Q: How does a small binder grip a surface where aromatic rings, which favor burial, lie among charged and polar groups that need water or a partner? That is the problem posed by this site on a DUF3841 domain-containing protein from Bacillales.

Target: MKLWTIQSFHAWEEALASGYLVGNVNFVWEEFLQPYHWMMEQMKNRLPNYRDEYPVWLWPDRPDLRHSGHMSKGKKAVLLEVNLNEENVLFSDFQAWHIVLANHYLALTEEEDLLFESGCGNMSIEESWQRIFNYDEIRQYEYWEGSEDLQAVTGAVPLSRIKHIKTFIGR

Starting minibinder: DDDDDDDEEEAKEILELLNKAAEKAEEEGISSFQGKFLFIMEEFFKIYAKRAASGDDDDFLHYSILRAILNALKK

Structure prediction before any mutation:
């Protein structure tokens, strides 16, 4: 399957030197380490070829570089096309992932959200996070009507699976 | 030198968007943490390209937006 990622030029240079693209823990901010490690546990449980790498983040649709914010202003970046076997890719709801990053209970309805806030929830925070992988189901709830985007993660990606599309400067 | 000026201006733009988005969330009558967080994020994504938090050396913009939203919504 064909997927896309935007990387810093530095990350691309590292991949060219090492022969593969992989996530780097040193760039994950301290407050987001636990959500990242949780995602990596899901990858370990769901992806048969995963080897405990920090994730490479992917889009199912080609990013539109005419938009700003793909990279910090003035920062050199690359758009990469990646060809992966479907078995090595884990999709999730993009908006819901941010509730995991917030280390917050993921509710499907406003009523459930308010019940959790009042101490009346009936599942653990981490149990609620599994919902991000049921992205077709999430979209059936009115509370999630703005959740239209998918993201994906994979382990290390060998250069043979990567096509450089464009180098650009962040806007 | 120019990079430093761009970073400071970018931080000011993020704060201005945050305040505007938070005001819109209150006007819409959104009361829950999750509801406000998602609403404010969507306002940012109208301006900034949607991007997963990644493990590369330039997650700064994405993490800065997330941190700003979380700080604004803390109880």
């Amino acid at each position: 399957m064909k997927l896309w990622t935007i990387q810093s030029f530095h990350a691309w240079e590292e991949a060219l030197a090492s022969g593969y693209l992989v996530g780097n823990v040193n760039f994950v901010w301290e407050e987001f380490l636990q959500p990242y490690h949780w995602m990596m546990e899901q990858m370990k449980n769901r992806l048969p070829n995963y080897r405990d790498e920090y994730p490479v983040w992917l889009w199912p649709d080609r990013p539109d570089l005419r938009h700003s914010g793909h990279m910090s202003k003035g920062k050199k970046a690359v758009l990469l096309e990646v060809n992966l076997n479907e078995e090595n890719v884990l999709f999730s709801d993009f908006q819901a992932w941010h509730i995991v990053l917030a280390n917050h209970y993921l509710a499907l309805t406003e009523e459930e959200d308010l019940l959790f806030e009042s101490g009346c929830g009936n599942m653990s925070i981490e149990e609620s996070w599994q919902r991000i992988f049921n992205y077709d189901e999430i979209r059936q709830y009115e509370y999630w009507e703005g959740s239209e985007d998918l993201q994906a993660v994979t382990g290390a990606v060998p250069l043979s699976r990567i096509k450089h599309i464009k180098t650009f400067i962040g806007r | 030198d120019d990079d430093d000026d761009d970073d400071e201006e970018e931080a000011k733009e993020i704060l201005e968007l945050l305040n505007k988005a938070a005001e819109k969330a209150e006007e819409e009558g959104i009361s829950s943490f999750q509801g406000k967080f998602l609403f404010i994020m969507e306002e940012f994504f109208k301006i900034y390209a949607k991007r997963a938090a990644s493990g590369d050396d330039d997650d700064f913009l994405h993490y800065s937006i997330l941190r700003a939203i979380l700080n604004a919504l803390k109880k």

A: Every structure and outcome here is computed, and none is measured in a laboratory. The binder initially meets the site mainly through helix 2, helix 3 and the long loop between them. Residues are the binder's unless identified as the target's.

Q: What does p.Leu38Glu + p.Asp57Asn do?

A: It is predicted to be severely damaging. Leu38 in helix 2 originally nestles against target Gln95, Ile99 and Trp144, while loop residue Asp57 meets target Phe27. The candidate cannot be placed reliably. Burying a charge at 38 is a plausible cause, though neither replacement is tested alone.

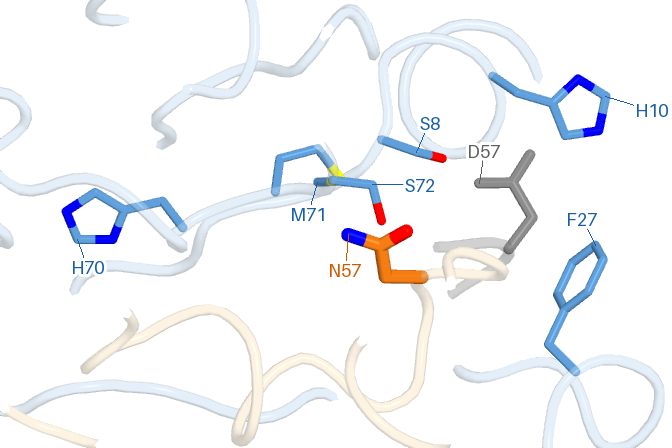
p.Asp57Asn, overlaid on the earlier pose near target Ser8, His10 and Phe27, with the old side chain gray, the new orange and target residues blue. Here and below, any dashes link polar atoms that lie close in one sampled model; a bond that most other predictions lack is treated as absent in the text.

Q: And p.Met41Leu + p.Lys74Arg?

A: This pair is predicted to be advantageous and becomes the current lead. Leucine keeps methionine's contact with target His98. In helix 3, Arg74 hydrogen-bonds to the backbone of target Ala102, where lysine had no steady partner. That may outweigh losing Glu13's salt bridge to target Lys73.

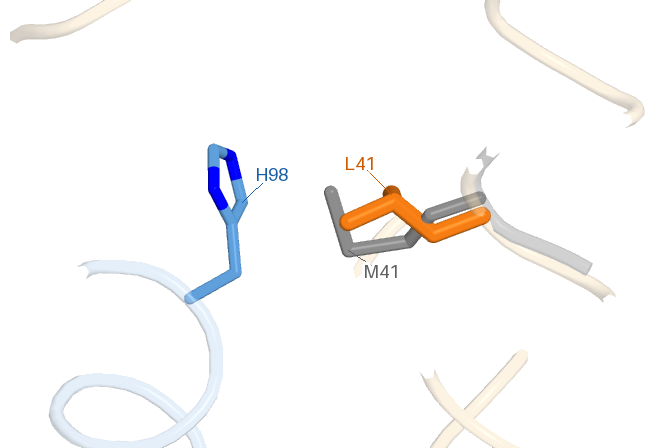
p.Met41Leu beside target His98.

Q: What about p.Phe37Leu + p.Leu41Val + p.Asp57Ser + p.Leu70Gly?

A: The prediction is damaging, so the current lead stands. Positions 37 and 70 both lose contact with target Ala102, while Val41 retains target His98 and position 57 stays peripheral. Smaller side chains probably fill the interface less well, and glycine may loosen helix 3.

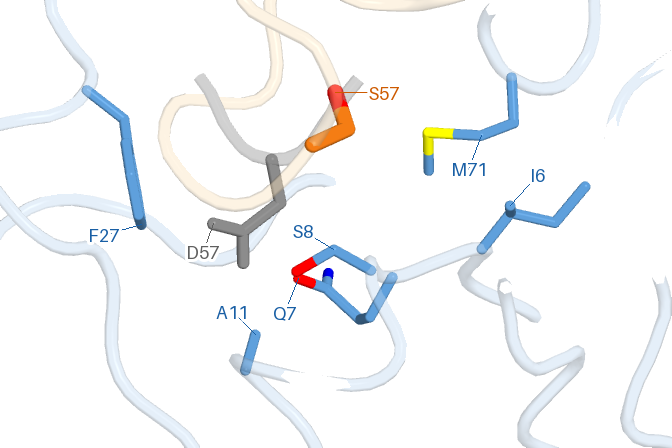
p.Asp57Ser with target Ser8, Phe27 and Met71.

Q: How does p.Gln34Leu + p.Glu42Ala + p.Lys50Tyr + p.Phe60His fare?

A: It is predicted to be highly damaging, with no dependable binding arrangement. In the current lead, Gln34 hydrogen-bonds to the backbone of target Ala107, Lys50 pairs with target Asp149, Phe60 rests on target Trp29, and Glu42 grazes target Gln95. Leucine cannot supply that side-chain bond, nor tyrosine that salt bridge, but the blame cannot be apportioned.

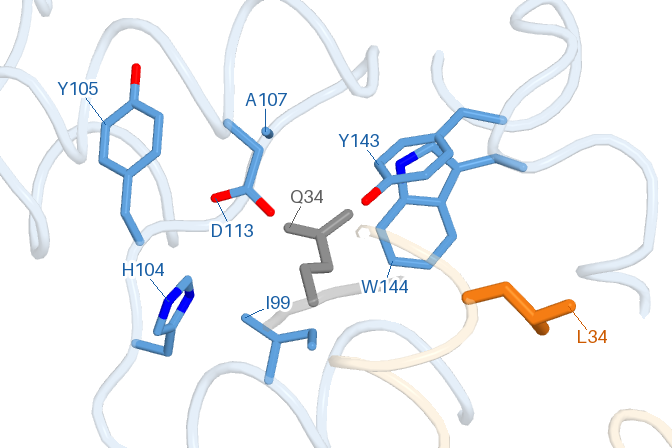
p.Gln34Leu, overlaid on the earlier pose, with target Ile99, Ala107 and Tyr143.

Q: What happens with p.Ala49Met + p.Ala53Leu + p.Gly55Pro + p.Tyr63Phe?

A: Predicted to be advantageous, all four carry forward. Phe63 in helix 3 trades tyrosine's hydrogen bond to target Tyr36 for packing against it, keeping target Val28, Trp29 and Phe32. Leu53, unlike alanine, reaches target Trp57 and bonds through its backbone to target Tyr36. Met49 gives up a backbone hydrogen bond but lies against target His67 and Ser68. Pro55 makes little contact, though it might stiffen the loop.

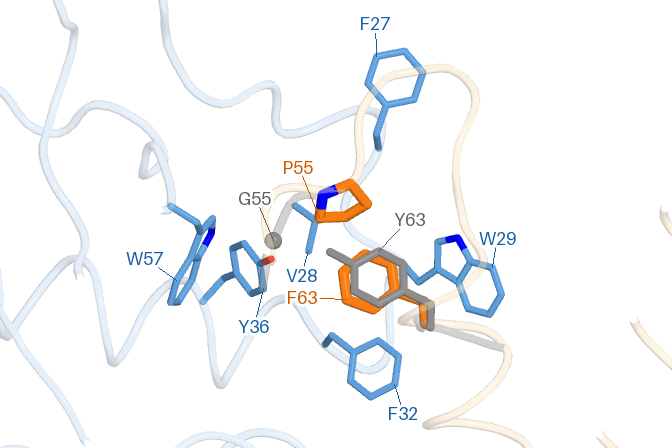
p.Tyr63Phe + p.Gly55Pro among target Phe27, Trp29, Phe32 and Tyr36.

Q: And p.Phe33Glu + p.Lys50Tyr + p.Pro55Arg + p.Asp57Gln?

A: This candidate is predicted to be strongly damaging. Position 33 largely lets go of target His104, and position 50 loses its salt bridge to target Asp149. Gln57 drops aspartate's hydrogen bonds to target Ser8 and His10. New contacts, including Arg55 against target Trp57, apparently cannot compensate.

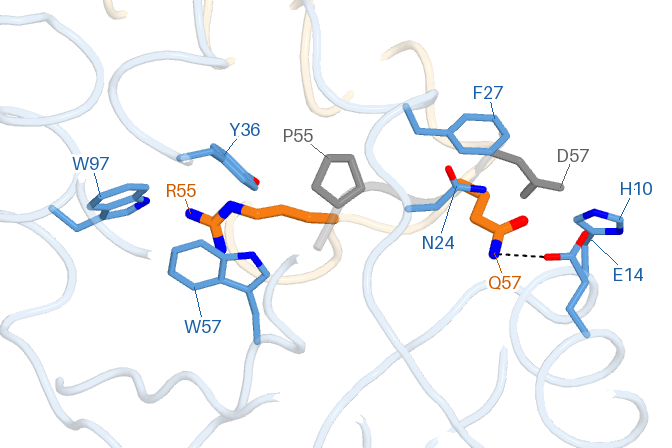
p.Asp57Gln + p.Pro55Arg with target His10, Phe27 and Trp57.

Q: What of p.Phe63Leu + p.Arg67Ile?

A: Severely damaging, the prediction says. Leu63 keeps only target Trp29 from phenylalanine's neighbors. Ile67 loses both arginine's contact with that tryptophan and its salt bridge to target Glu31. Being hydrophobic seems insufficient here without the reach or the charge.

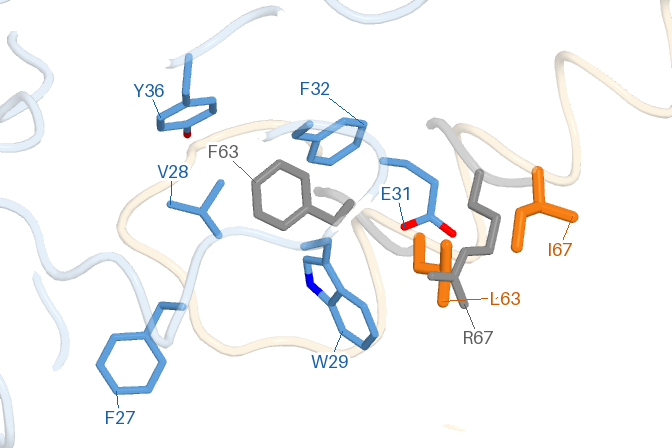
p.Phe63Leu + p.Arg67Ile with target Trp29, Glu31 and Phe32.

Q: How about p.Phe63Lys + p.Ser64Tyr?

A: That too is predicted to be highly damaging. Lys63 hydrogen-bonds to the backbone of target Phe27 but abandons target Val28 and Tyr36. Either residue at 64 merely brushes target Trp29. A flexible, charged chain probably fills this aromatic patch less well than a ring.

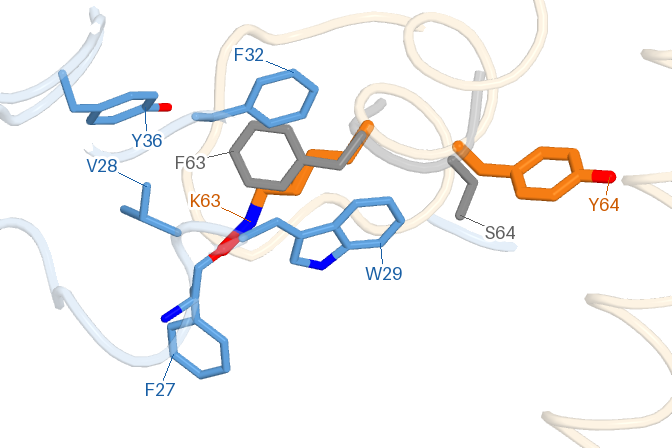
p.Phe63Lys + p.Ser64Tyr with target Phe27, Trp29 and Phe32.

Q: What does p.Asp57Glu + p.Asp59Ser do?

A: It is predicted to be tolerated, essentially neutral, and the current lead stays. Glu57 remains against target His10 and Phe27 without aspartate's hydrogen bonds, and Ser59 loses the bonds to target Ser72. Asp58 gains contact with target Lys75, suggesting that the loop can adjust.

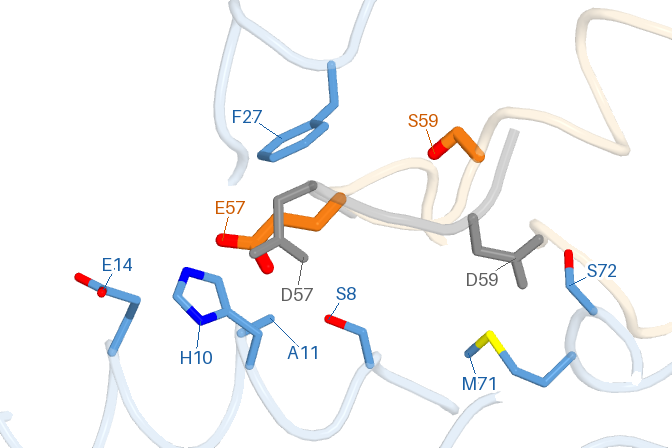
p.Asp57Glu + p.Asp59Ser with target His10, Phe27 and Ser72.

Q: And p.Ser32His + p.Arg51Leu + p.Phe63Leu + p.Arg67Lys?

A: The set is predicted to be severely damaging, leaving no trustworthy placement. In the current lead, Ser32 hydrogen-bonds to target Asp113 and Tyr143, Arg51 touches target Met71, and Phe63 and Arg67 share target Trp29. Leu63 again accompanies a large loss, but the other replacements prevent singling it out.

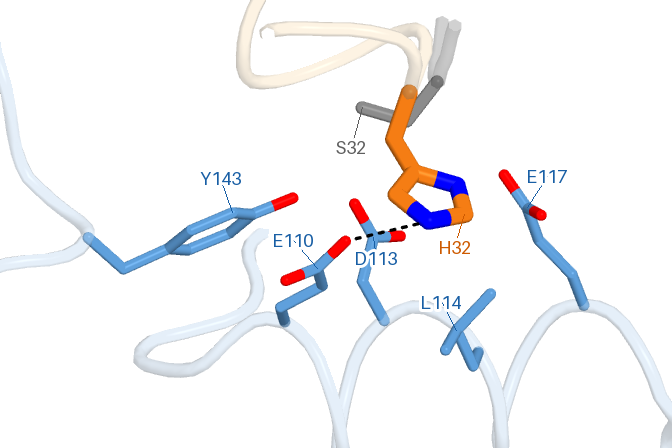
p.Ser32His with target Asp113, Leu114 and Tyr143.

Q: What about p.Leu53Thr + p.Asp57Thr?

A: With little predicted change, it is tolerated but not kept. Thr53 loses leucine's contacts with target Tyr36 and Trp57, while Thr57 exchanges hydrogen bonds to target Ser8 and His10 for contact with target Gln7. The contacts do not explain why this costs so little.

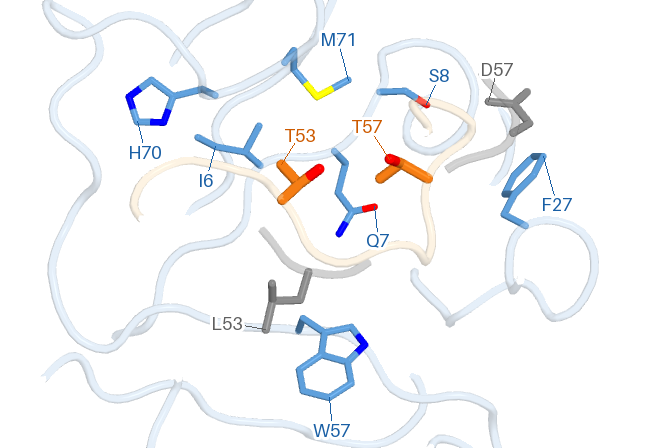
p.Leu53Thr + p.Asp57Thr with target Gln7, Trp57 and His70.

Q: How does p.Phe33Met + p.Asp56His fare?

A: A strongly damaging effect is predicted. Met33 fails to hold target His104 as phenylalanine does, and His56 loses aspartate's hydrogen bond to the backbone of target Ser8. Helix 3 also sheds some packing. Both candidates lacking Phe33 suffer, which suggests its ring matters without proving it.

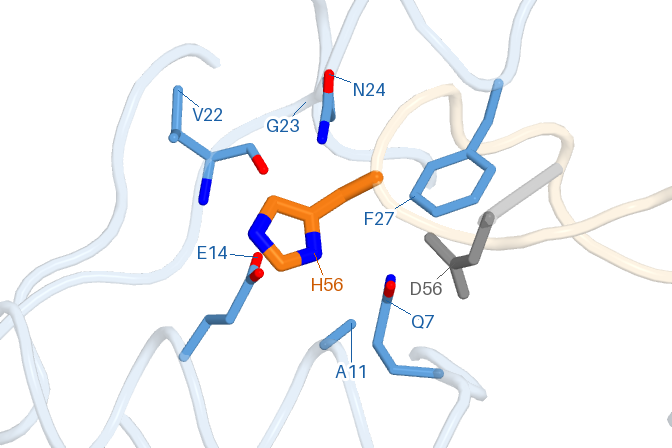
p.Asp56His near target Gln7, Asn24 and Phe27, with the old binder overlaid on the new pose.

Q: And p.Phe45Leu + p.Asp58Arg?

A: This is predicted to be highly damaging. In helix 2, Leu45 keeps target Phe94 but loses target His98. Position 58, previously marginal, now lies against target Ser8 and Phe27, while Asp59 loses its bond to the backbone of target Ser72. Reversing a charge near target Lys75 may unsettle the loop.

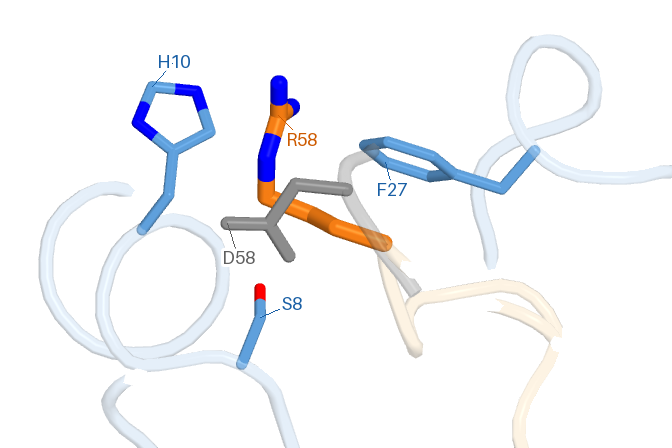
p.Asp58Arg with target Ser8, His10 and Phe27.

Q: What happens with p.Ser32Thr + p.Phe45Gln?

A: It is predicted to be advantageous and takes over as the current lead. Gln45 also loses target His98 and keeps target Phe94, but adds hydrogen bonds to target Gln95 and Asp149, so an amide may suit this partly polar spot. Thr32, just before helix 2, retains the bond to target Tyr143 and swaps the one to target Asp113 for packing there and against target Leu114.

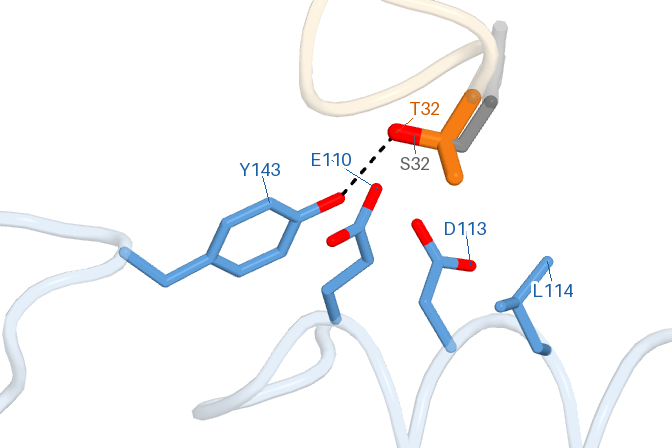
p.Ser32Thr with target Asp113, Leu114 and Tyr143.

Q: What of p.Ser54Leu + p.Asp57Ser?

A: It is predicted to be tolerated, about level with the current lead, which remains. Leu54 settles against target Trp57, Trp59 and Phe94, where serine only skims the first. Ser57 meets target Phe27 but loses aspartate's bond to the backbone of target Ser8. Gain and loss may cancel.

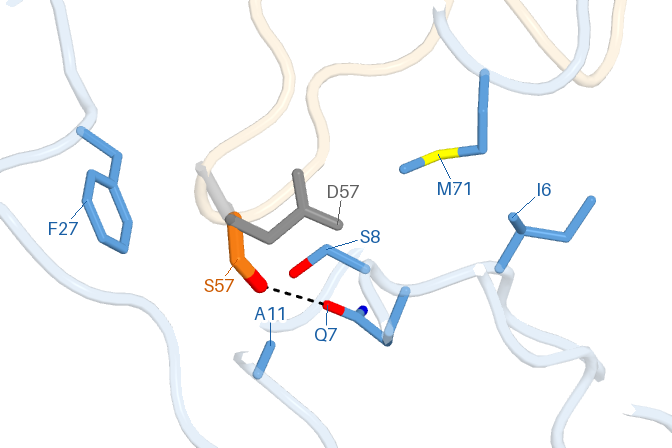
p.Asp57Ser with target Gln7, Ser8 and Phe27.

Q: And p.Asp58Asn + p.Leu70Thr?

A: The pair is predicted to be damaging. Neutral Asn58 loses the salt bridge to target Lys75 and the hydrogen bond to target Ser8. Thr70 scarcely reaches target Ala102, whereas leucine covers both it and target Phe32. Either loss could be responsible.

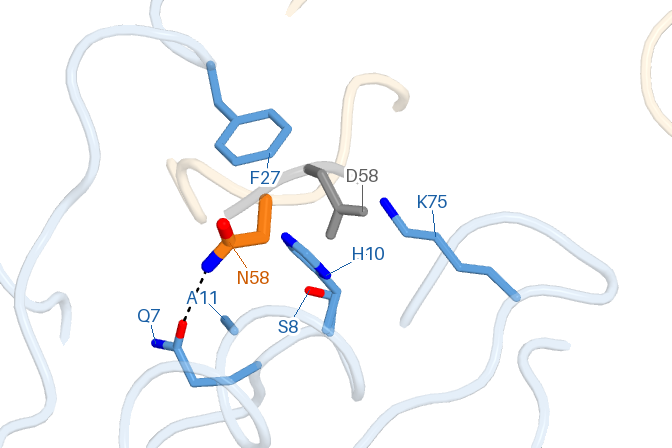
p.Asp58Asn with target Ser8, Phe27 and Lys75.

Q: Which design comes out best overall?

A: The one carrying p.Ser32Thr + p.Met41Leu + p.Phe45Gln + p.Ala49Met + p.Ala53Leu + p.Gly55Pro + p.Tyr63Phe + p.Lys74Arg. Together these are predicted to be strongly advantageous over the start, with a confidently modelled interface.

Its sequence: DDDDDDDEEEAKEILELLNKAAEKAEEEGISTFQGKFLFILEEFQKIYMKRALSPDDDDFLHFSILRAILNALRK

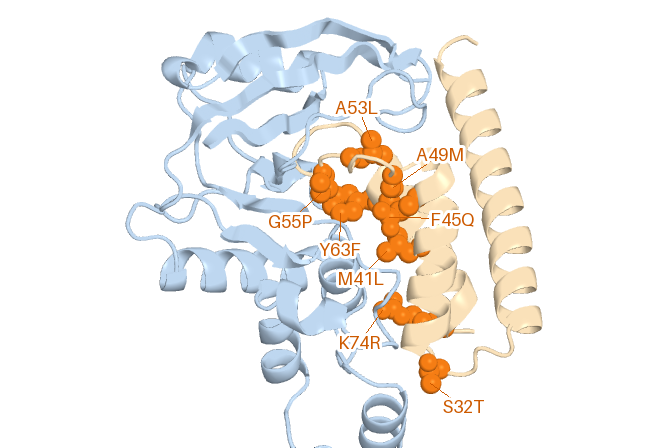
The final complex, with the target pale blue, the binder pale orange and side chains that differ from the start as orange spheres.

Q: So what does this target want from a binder?

A: The predictions favor full-sized nonpolar side chains bordered by matched polar ones, although individual roles are inferred because replacements always come in groups. On helix 2, that means Phe33 against target His104, with Phe37, Leu38 and Leu41 around target His98 and Ile99, flanked by hydrogen bonds from Thr32, Gln34 and Gln45. On helix 3, they favor a ring at 63 among the target's aromatics, leucine at 70, and arginines at 67 and 74 for target Glu31 and the backbone of target Ala102.

The loop accepts several residues at 57, but seems to prefer an acid at 58, near target Lys75. The predictions argue against charges at 38 or 63, removing the rings at 33 or 63, and shrinking Leu70.